The surface this binder covers is made of a few strands, a neighboring helix and nearby loops, with aromatic and aliphatic side chains lying among charged ones. It belongs to a DUF4143 domain-containing protein from Rickettsia bellii, and the sequence here may be just one domain of it.

Target sequence: MEQLEKYYAKGSLFENMIIIEILKNRLNKGKEEGIYFWRNSHGHELDILIESDKLTPIEVKASKTIIQEFFKGINYWSSLANQEKGYLVYTGDTEQIRGNIEVLPWNKINKIIT

Starting design, a 69-residue minibinder: DRERAIRRVERQLRRRGVEPTSVELSPLSPDRYLFRVEAQGVRGLLVMDRALNKVLEAVDGPDDFDFFQ

Co-folded model of the target and the binder:
């Protein structure tokens, strides 16, 4: 409960739901938590970084419509880390690929963790 | 020079009142170091520009959301 309470305090209901689901999936697989948060620093905002073999940026937006601004945080992290892959989770229905970023409906987030 | 980078990170943490119990350095990219920091049960990440020997970004762990803020 303490772990869930701190995540509920950090963002919108949708964002918290996605973070909690990712955390549950990692714990169910016996993995360490490995979740980090990034607040608006230098005008760049990124919701979470997930640590597996690499630090993977994940942006979460409660929107069915995708705008270019949603990718700014992922792109910034990629420029710092020279990393190839990021994810945008949203409330629409369609999976898409936008360059190095995979756009996923919220009910498909199991693809991030596998 | 890795030692200098580690000492700089430790110094910045101590200015914030944080005494690190572990500071692990790894390359993040050709121009960037990544530090995984543990202190008093808290976790965080720091990104440093190698050429400038300066911390560019700080990222908090889940238990310590404002650790570096």
């Amino acid at each position: 409960m303490e772990q869930l309470e701190k995540y509920y305090a950090k963002g919108s209901l949708f964002e918290n739901m996605i973070i909690i689901e990712i955390l549950k999936n990692r714990l169910n697989k016996g993995k360490e938590e490995g979740i980090y948060f990034w607040r608006n620093s230098h005008g760049h905002e990124l919701d979470i970084l997930i640590e597996s073999d690499k630090l993977t940026p994940i942006e979460v937006k409660a929107s069915k419509t995708i705008i270019q601004e949603f990718f700014k945080g992922i792109n910034y992290w990629s420029s710092l880390a020279n990393q190839e892959k990021g994810y945008l989770v949203y409330t629409g229905d369609t999976e898409q690929i936008r360059g190095n970023i995979e756009v996923l409906p919220w009910n498909k987030i199991n693809k991030i963790i596998t | 020079d890795r030692e200098r980078a580690i000492r700089r990170v430790e110094r910045q943490l101590r200015r914030r009142g944080v005494e690190p119990t572990s500071v692990e350095l790894s390359p993040l990219s050709p121009d960037r170091y990544l530090f995984r920091v543990e202190a008093q049960g808290v976790r965080g990440l720091l990104v440093m520009d190698r050429a400038l020997n300066k911390v560019l970004e700080a990222v908090d762990g889940p238990d310590d959301f404002d650790f570096f803020q």

At the outset, the binder's first two strands reach the target's helix at W77, L80 and A81, while its third and fourth lie over the target's Y36, W38 and L55. Each candidate is made from, and compared with, the best design so far, called the template. Every complex described is a computer model, and every binding outcome is a prediction drawn from those models.

When it comes to L to I at position 28, predicted binding gets much worse. In the template, this first-strand leucine rests against the target's W77 and A81, but the candidate cannot be placed reliably. Isoleucine is just as hydrophobic and branches closer to the backbone, so shape may matter here.

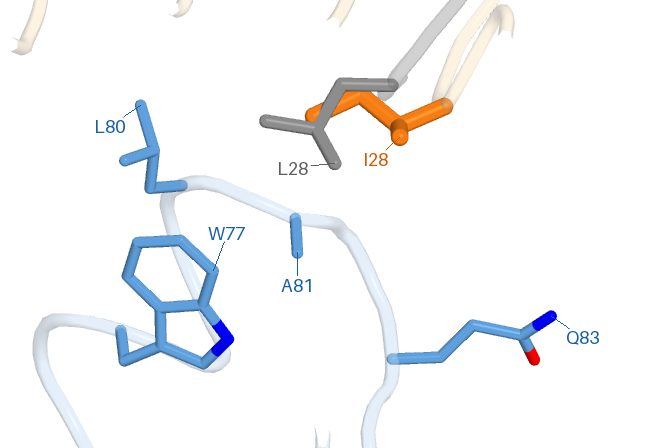
L to I at binder position 28 near the target's W77, L80 and A81, with the old side chain gray, the new one orange and target residues blue. Only one of the repeated predictions is pictured each time, with dashes for its possible hydrogen bonds; the text goes by what most predictions agree on, which may be fewer bonds.

Under L to I at position 45 together with D to E at position 66, the interface is expected to become much weaker. The binder's L45, on the third strand, lies against the target's Y36 and L55, whereas its loop residue D66 has no lasting partner. No dependable arrangement emerges for the candidate. Disturbed packing at 45 is plausible, though the replacements are not separated.

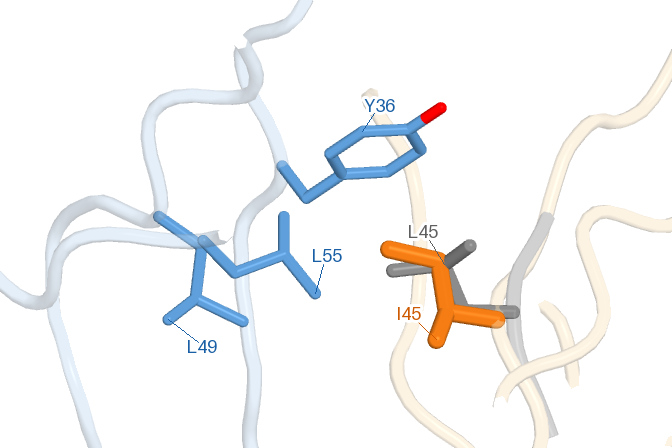
L to I at binder position 45, beside the target's Y36, L49 and L55.

R to E at position 43, paired with A to Q at position 58, is likely very detrimental to binding. The binder's R43, on the third strand, forms a salt bridge with the target's E33 and a hydrogen bond to Y36. Its A58, on the fourth, only grazes the target's W38. The candidate's placement is uncertain, and either charge repulsion at 43 or crowding at 58 could be responsible.

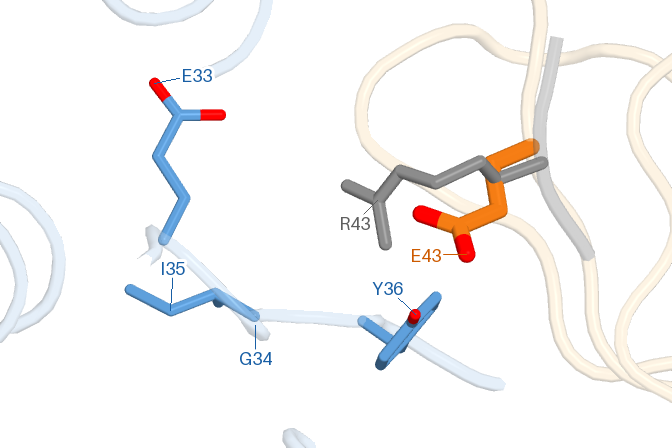
R to E at binder position 43, with the target's E33, I35 and Y36.

Next comes L to Y at position 28: a large predicted regression from the template. The leucine's contacts with the target's W77 and A81 give way to a complex that cannot be modeled with confidence. As with isoleucine, a differently shaped side chain seems to fit poorly against this helix.

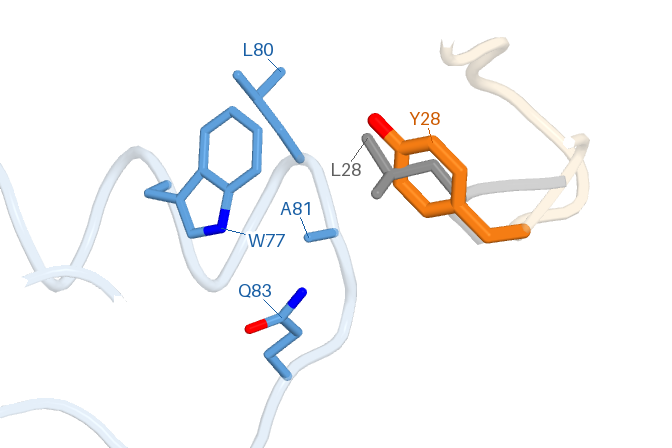
L to Y at binder position 28, laid onto the template's pose near the target's W77, L80 and A81.

The computed verdict on R to L at position 36 is sharply reduced binding. The binder's R36 reaches from the second strand to form a salt bridge with the target's E51. Leucine has no charge to offer that carboxylate, which may be why the candidate finds no convincing position.

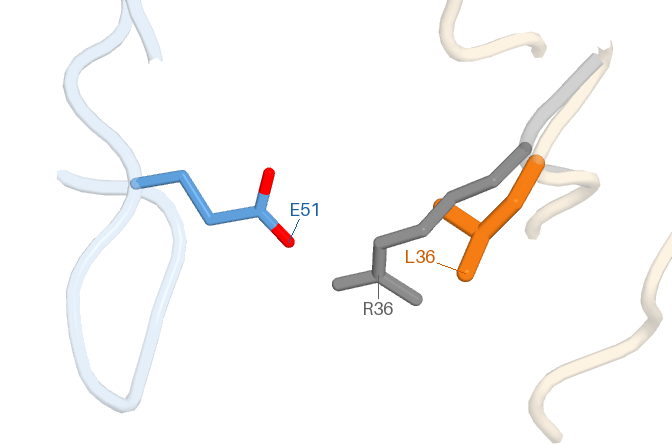
R to L at binder position 36, laid onto the template's pose by the target's E51.

With K to P at position 54, predicted binding gets better, and this candidate becomes the template. Neither residue at this loop position keeps contact with the target, yet the binder shifts. Its L56 now meets the target's W38, and its E57 lies against the target's R39, with a hydrogen bond between their backbones. In exchange, E57 leaves the target's Y76, and the binder's R43 loses its hydrogen bond to the target's Y36. Proline restricts the backbone, so it may act indirectly by repositioning the fourth strand.

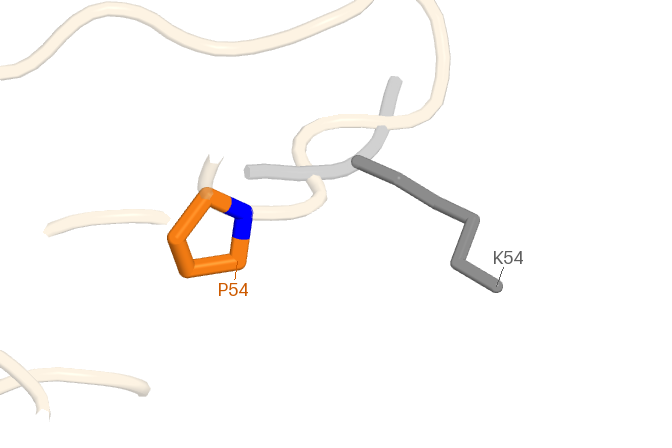
K to P at binder position 54, with the old binder laid onto the new pose and no target residue close enough to draw.

Under R to L at position 36, now on the proline-bearing template, the interface is predicted to become far weaker. The salt bridge to the target's E51 is still present in this template, and without the arginine the model again cannot settle the binder. The shift has apparently not made that charge dispensable.

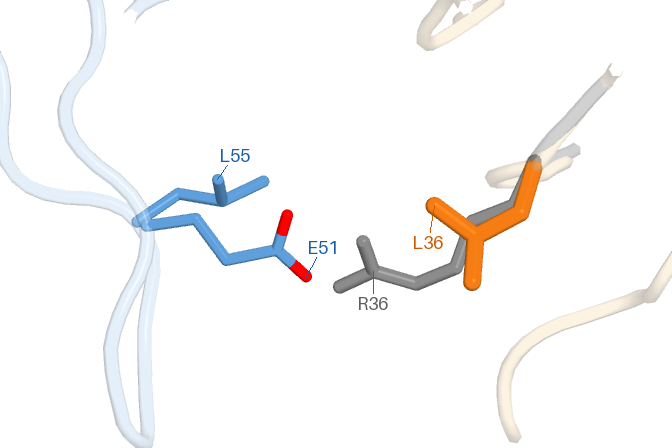
R to L at binder position 36, laid onto the template's pose near the target's E51 and L55.

L to A at position 28 with D to E at position 63 is likely to harm binding greatly. The binder's L28 now touches the target's W77, L80 and A81, and its loop residue D63 forms a salt bridge with the target's K10. The candidate has no trustworthy placement. Alanine removes most of the leucine's surface, consistent with a need for close fit at 28, but the longer acid may contribute too.

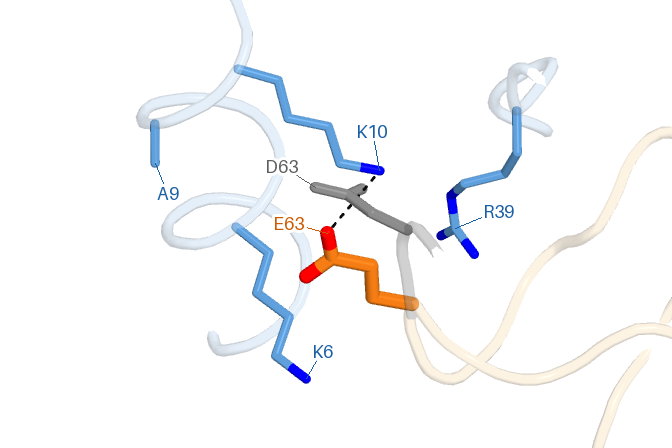
D to E at binder position 63, among the target's K6, K10 and R39.

Consider R to L at position 32 with D to E at position 66: essentially no predicted change, so the template stays. On the second strand, leucine contacts the target's L80 as arginine does. The binder's E66 still touches the target's R39 but lacks the salt bridge that D66 makes in this template. Elsewhere, the binder's D60 gains contact with the target's I35, and its S29 loses a hydrogen bond to the backbone of the target's L80. Gains and losses may cancel.

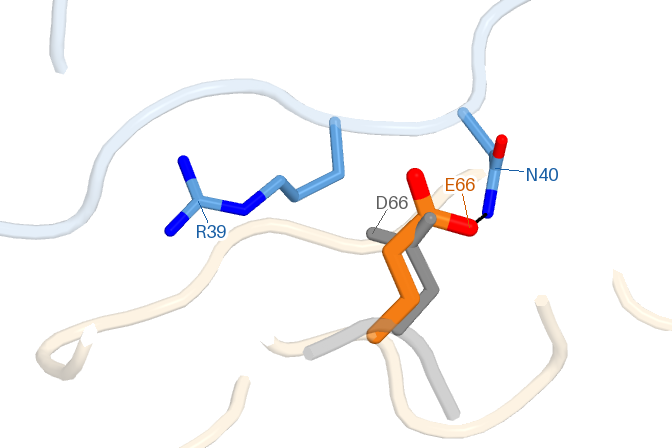
D to E at binder position 66, next to the target's R39 and N40.

The modeled verdict on D to S at position 1 with L to F at position 56 is improved binding, and both pass into the template. Position 1 has no lasting target contact with either residue. On the fourth strand, L56 touches the target's W38 and S41, whereas F56 sits among W38, L49, Y76, W77 and L80. The binder's V55 also gains a backbone hydrogen bond to the target's Y76. A ring filling the hydrophobic space between the target's strands and helix is the likelier explanation, although it is not tested alone.

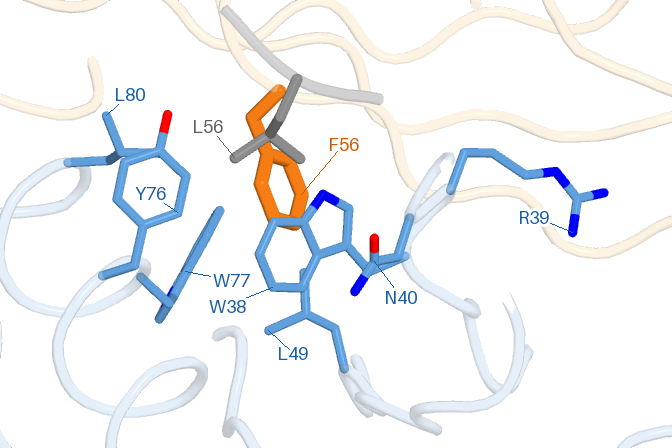
L to F at binder position 56, amid the target's W38, L49, Y76, W77 and L80.

When it comes to R to M at position 36 with F to R at position 56, predicted binding gets far worse. The candidate cannot be positioned with any certainty. Methionine, like leucine, cannot form the salt bridge to the target's E51, and arginine brings a charge to the nonpolar patch around the target's W38 and W77. Either could be costly.

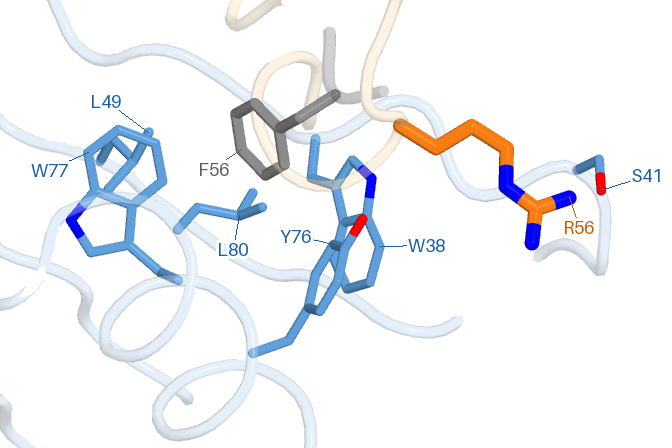
F to R at binder position 56, laid onto the template's pose near the target's W38, L49, Y76, W77 and L80.

Under E to D at position 57 and D to E at position 63, the interface is expected to become weaker. The binder's D57 keeps the backbone pairing and contact with the target's R39, and adds a hydrogen bond to the backbone of N40. At 63, the salt bridge to the target's K10 is exchanged for a backbone hydrogen bond to R39. The binder's V55 gains the target's L80, while its R43 leaves the target's Y36. These mixed changes do not clearly explain the decline.

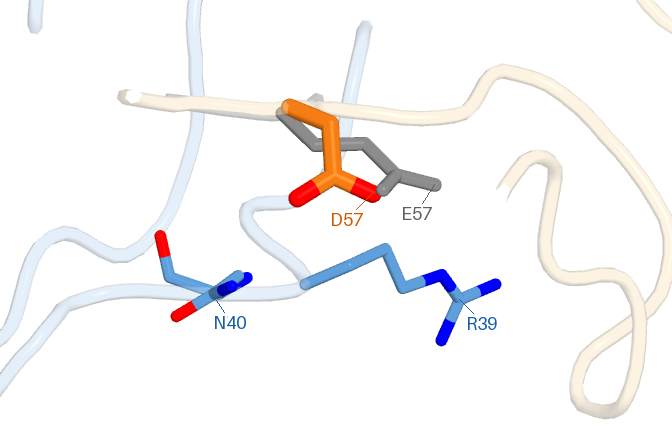
E to D at binder position 57, alongside the target's R39 and N40.

D to P at position 63 is likely neutral for binding, and is not kept. Proline gives up the salt bridge and only brushes the target's K10 and R39. The binder's R43 and A58 also lose contact with the target's Y36, and its E57 no longer rests against R39. That so little follows suggests the bridge to K10 is optional.

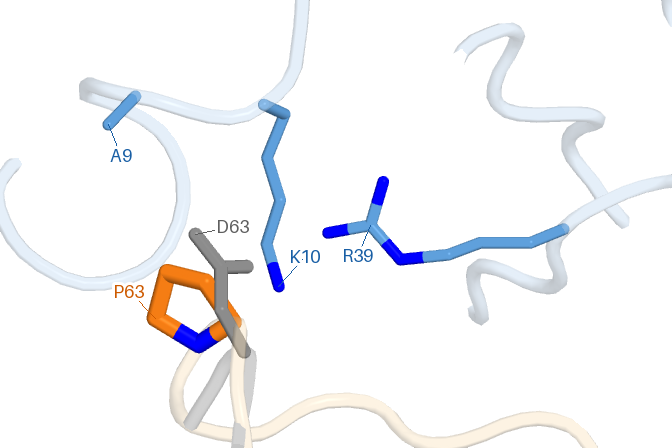
D to P at binder position 63, near the target's A9, K10 and R39.

Now take L to A at position 45 with A to T at position 58: a steep predicted regression. In the template, the binder's L45 contacts the target's Y36, L49 and L55, and its A58 also meets Y36. The candidate yields no reliable complex. One replacement strips away hydrophobic surface and the other adds a branched polar group, and their effects cannot be told apart.

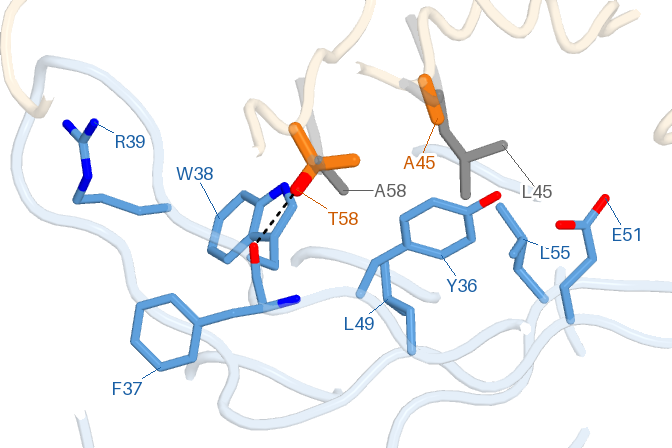
A to T at binder position 58 and L to A at position 45, around the target's Y36, W38, L49 and L55.

The computed verdict on A to S at position 58 is greatly reduced binding. Serine touches the target's Y36 just as alanine does, so the contacts do not account for the drop. Glutamine, threonine and serine are all larger and more polar than alanine, which hints at a snug, nonpolar spot, though only serine is tested alone.

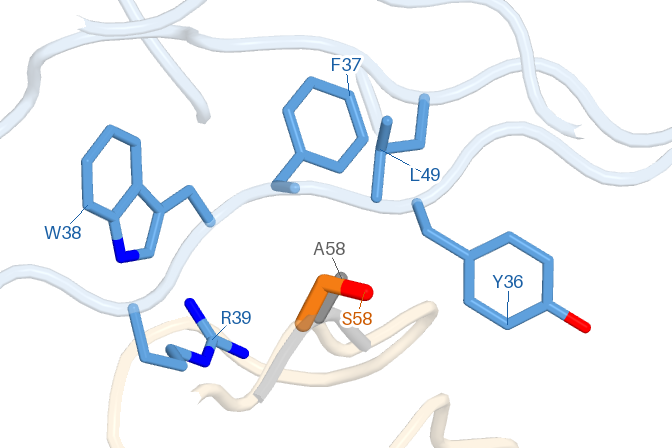
A to S at binder position 58, by the target's Y36, F37 and W38.

With T to S at position 21 and R to F at position 32, predicted binding gets better, and the template takes both. Position 21, on the first strand, makes no persistent target contact before or after. F32 lies against the target's L80, as R32 does, and the binder's V47 and V55 now reach L80 too, while its R43 leaves the target's Y36. The ring may help gather a hydrophobic cluster around L80. Leucine at 32 came with no net gain, so hydrophobicity alone may not suffice, and a role for S21 remains possible.

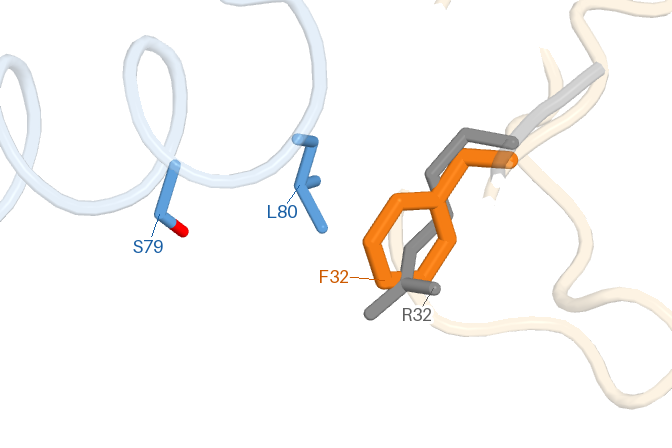
R to F at binder position 32, beside the target's S79 and L80.

Under V to K at position 55, the interface is predicted to become neither stronger nor weaker, and valine stays. Lysine preserves the backbone hydrogen bond to the target's Y76 and the contact with L80, presumably using its long hydrocarbon stem. In the binder's loop, D63 gains contact with the target's K10, while D66 loses its salt bridge with the target's R39.

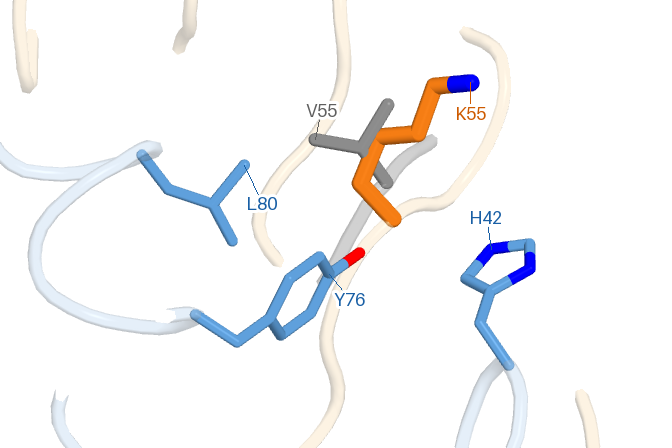
V to K at binder position 55, near the target's H42, Y76 and L80.

The best design overall carries K to P at position 54, D to S at position 1, L to F at position 56, T to S at position 21 and R to F at position 32. Its complex is modeled with confidence, and it is predicted to bind far better than the starting design.

Final sequence: SRERAIRRVERQLRRRGVEPSSVELSPLSPDFYLFRVEAQGVRGLLVMDRALNPVFEAVDGPDDFDFFQ

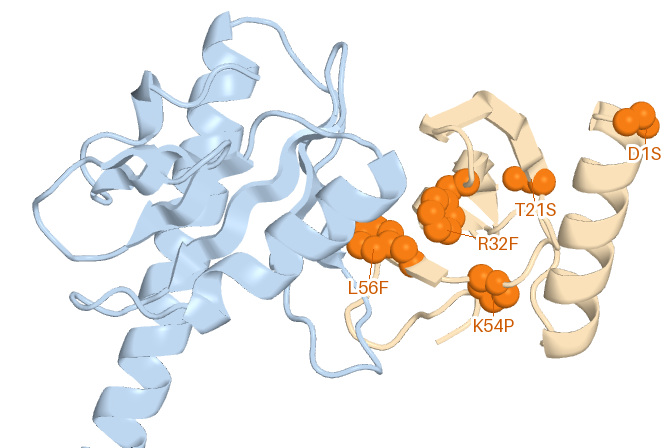
The whole final complex, with the target pale blue, the binder pale orange and side chains that differ from the start shown as orange spheres.

Against this target, the predictions favor well-fitted hydrophobic side chains: leucine at binder position 28 against the target's W77, L80 and A81, and alanine at 58 against Y36. With less certainty, since these positions change only alongside others, they favor phenylalanine at 56 between the target's W38 and its helix, phenylalanine at 32 on L80, and leucine at 45 over Y36 and L55. They also favor arginine at binder position 36 facing the target's E51, and proline at 54, ahead of a fourth strand whose E57 and V59 pair with the backbone of the target's R39 and F37. Binder positions 55, 63 and 66 tolerate some change, although both candidates with glutamate at 63 fare worse. The predictions argue against reshaping the leucines at 28 and 45, removing the charge at 36 or adding polar bulk at 58, and more tentatively against a charge at 56 or an acid at 43.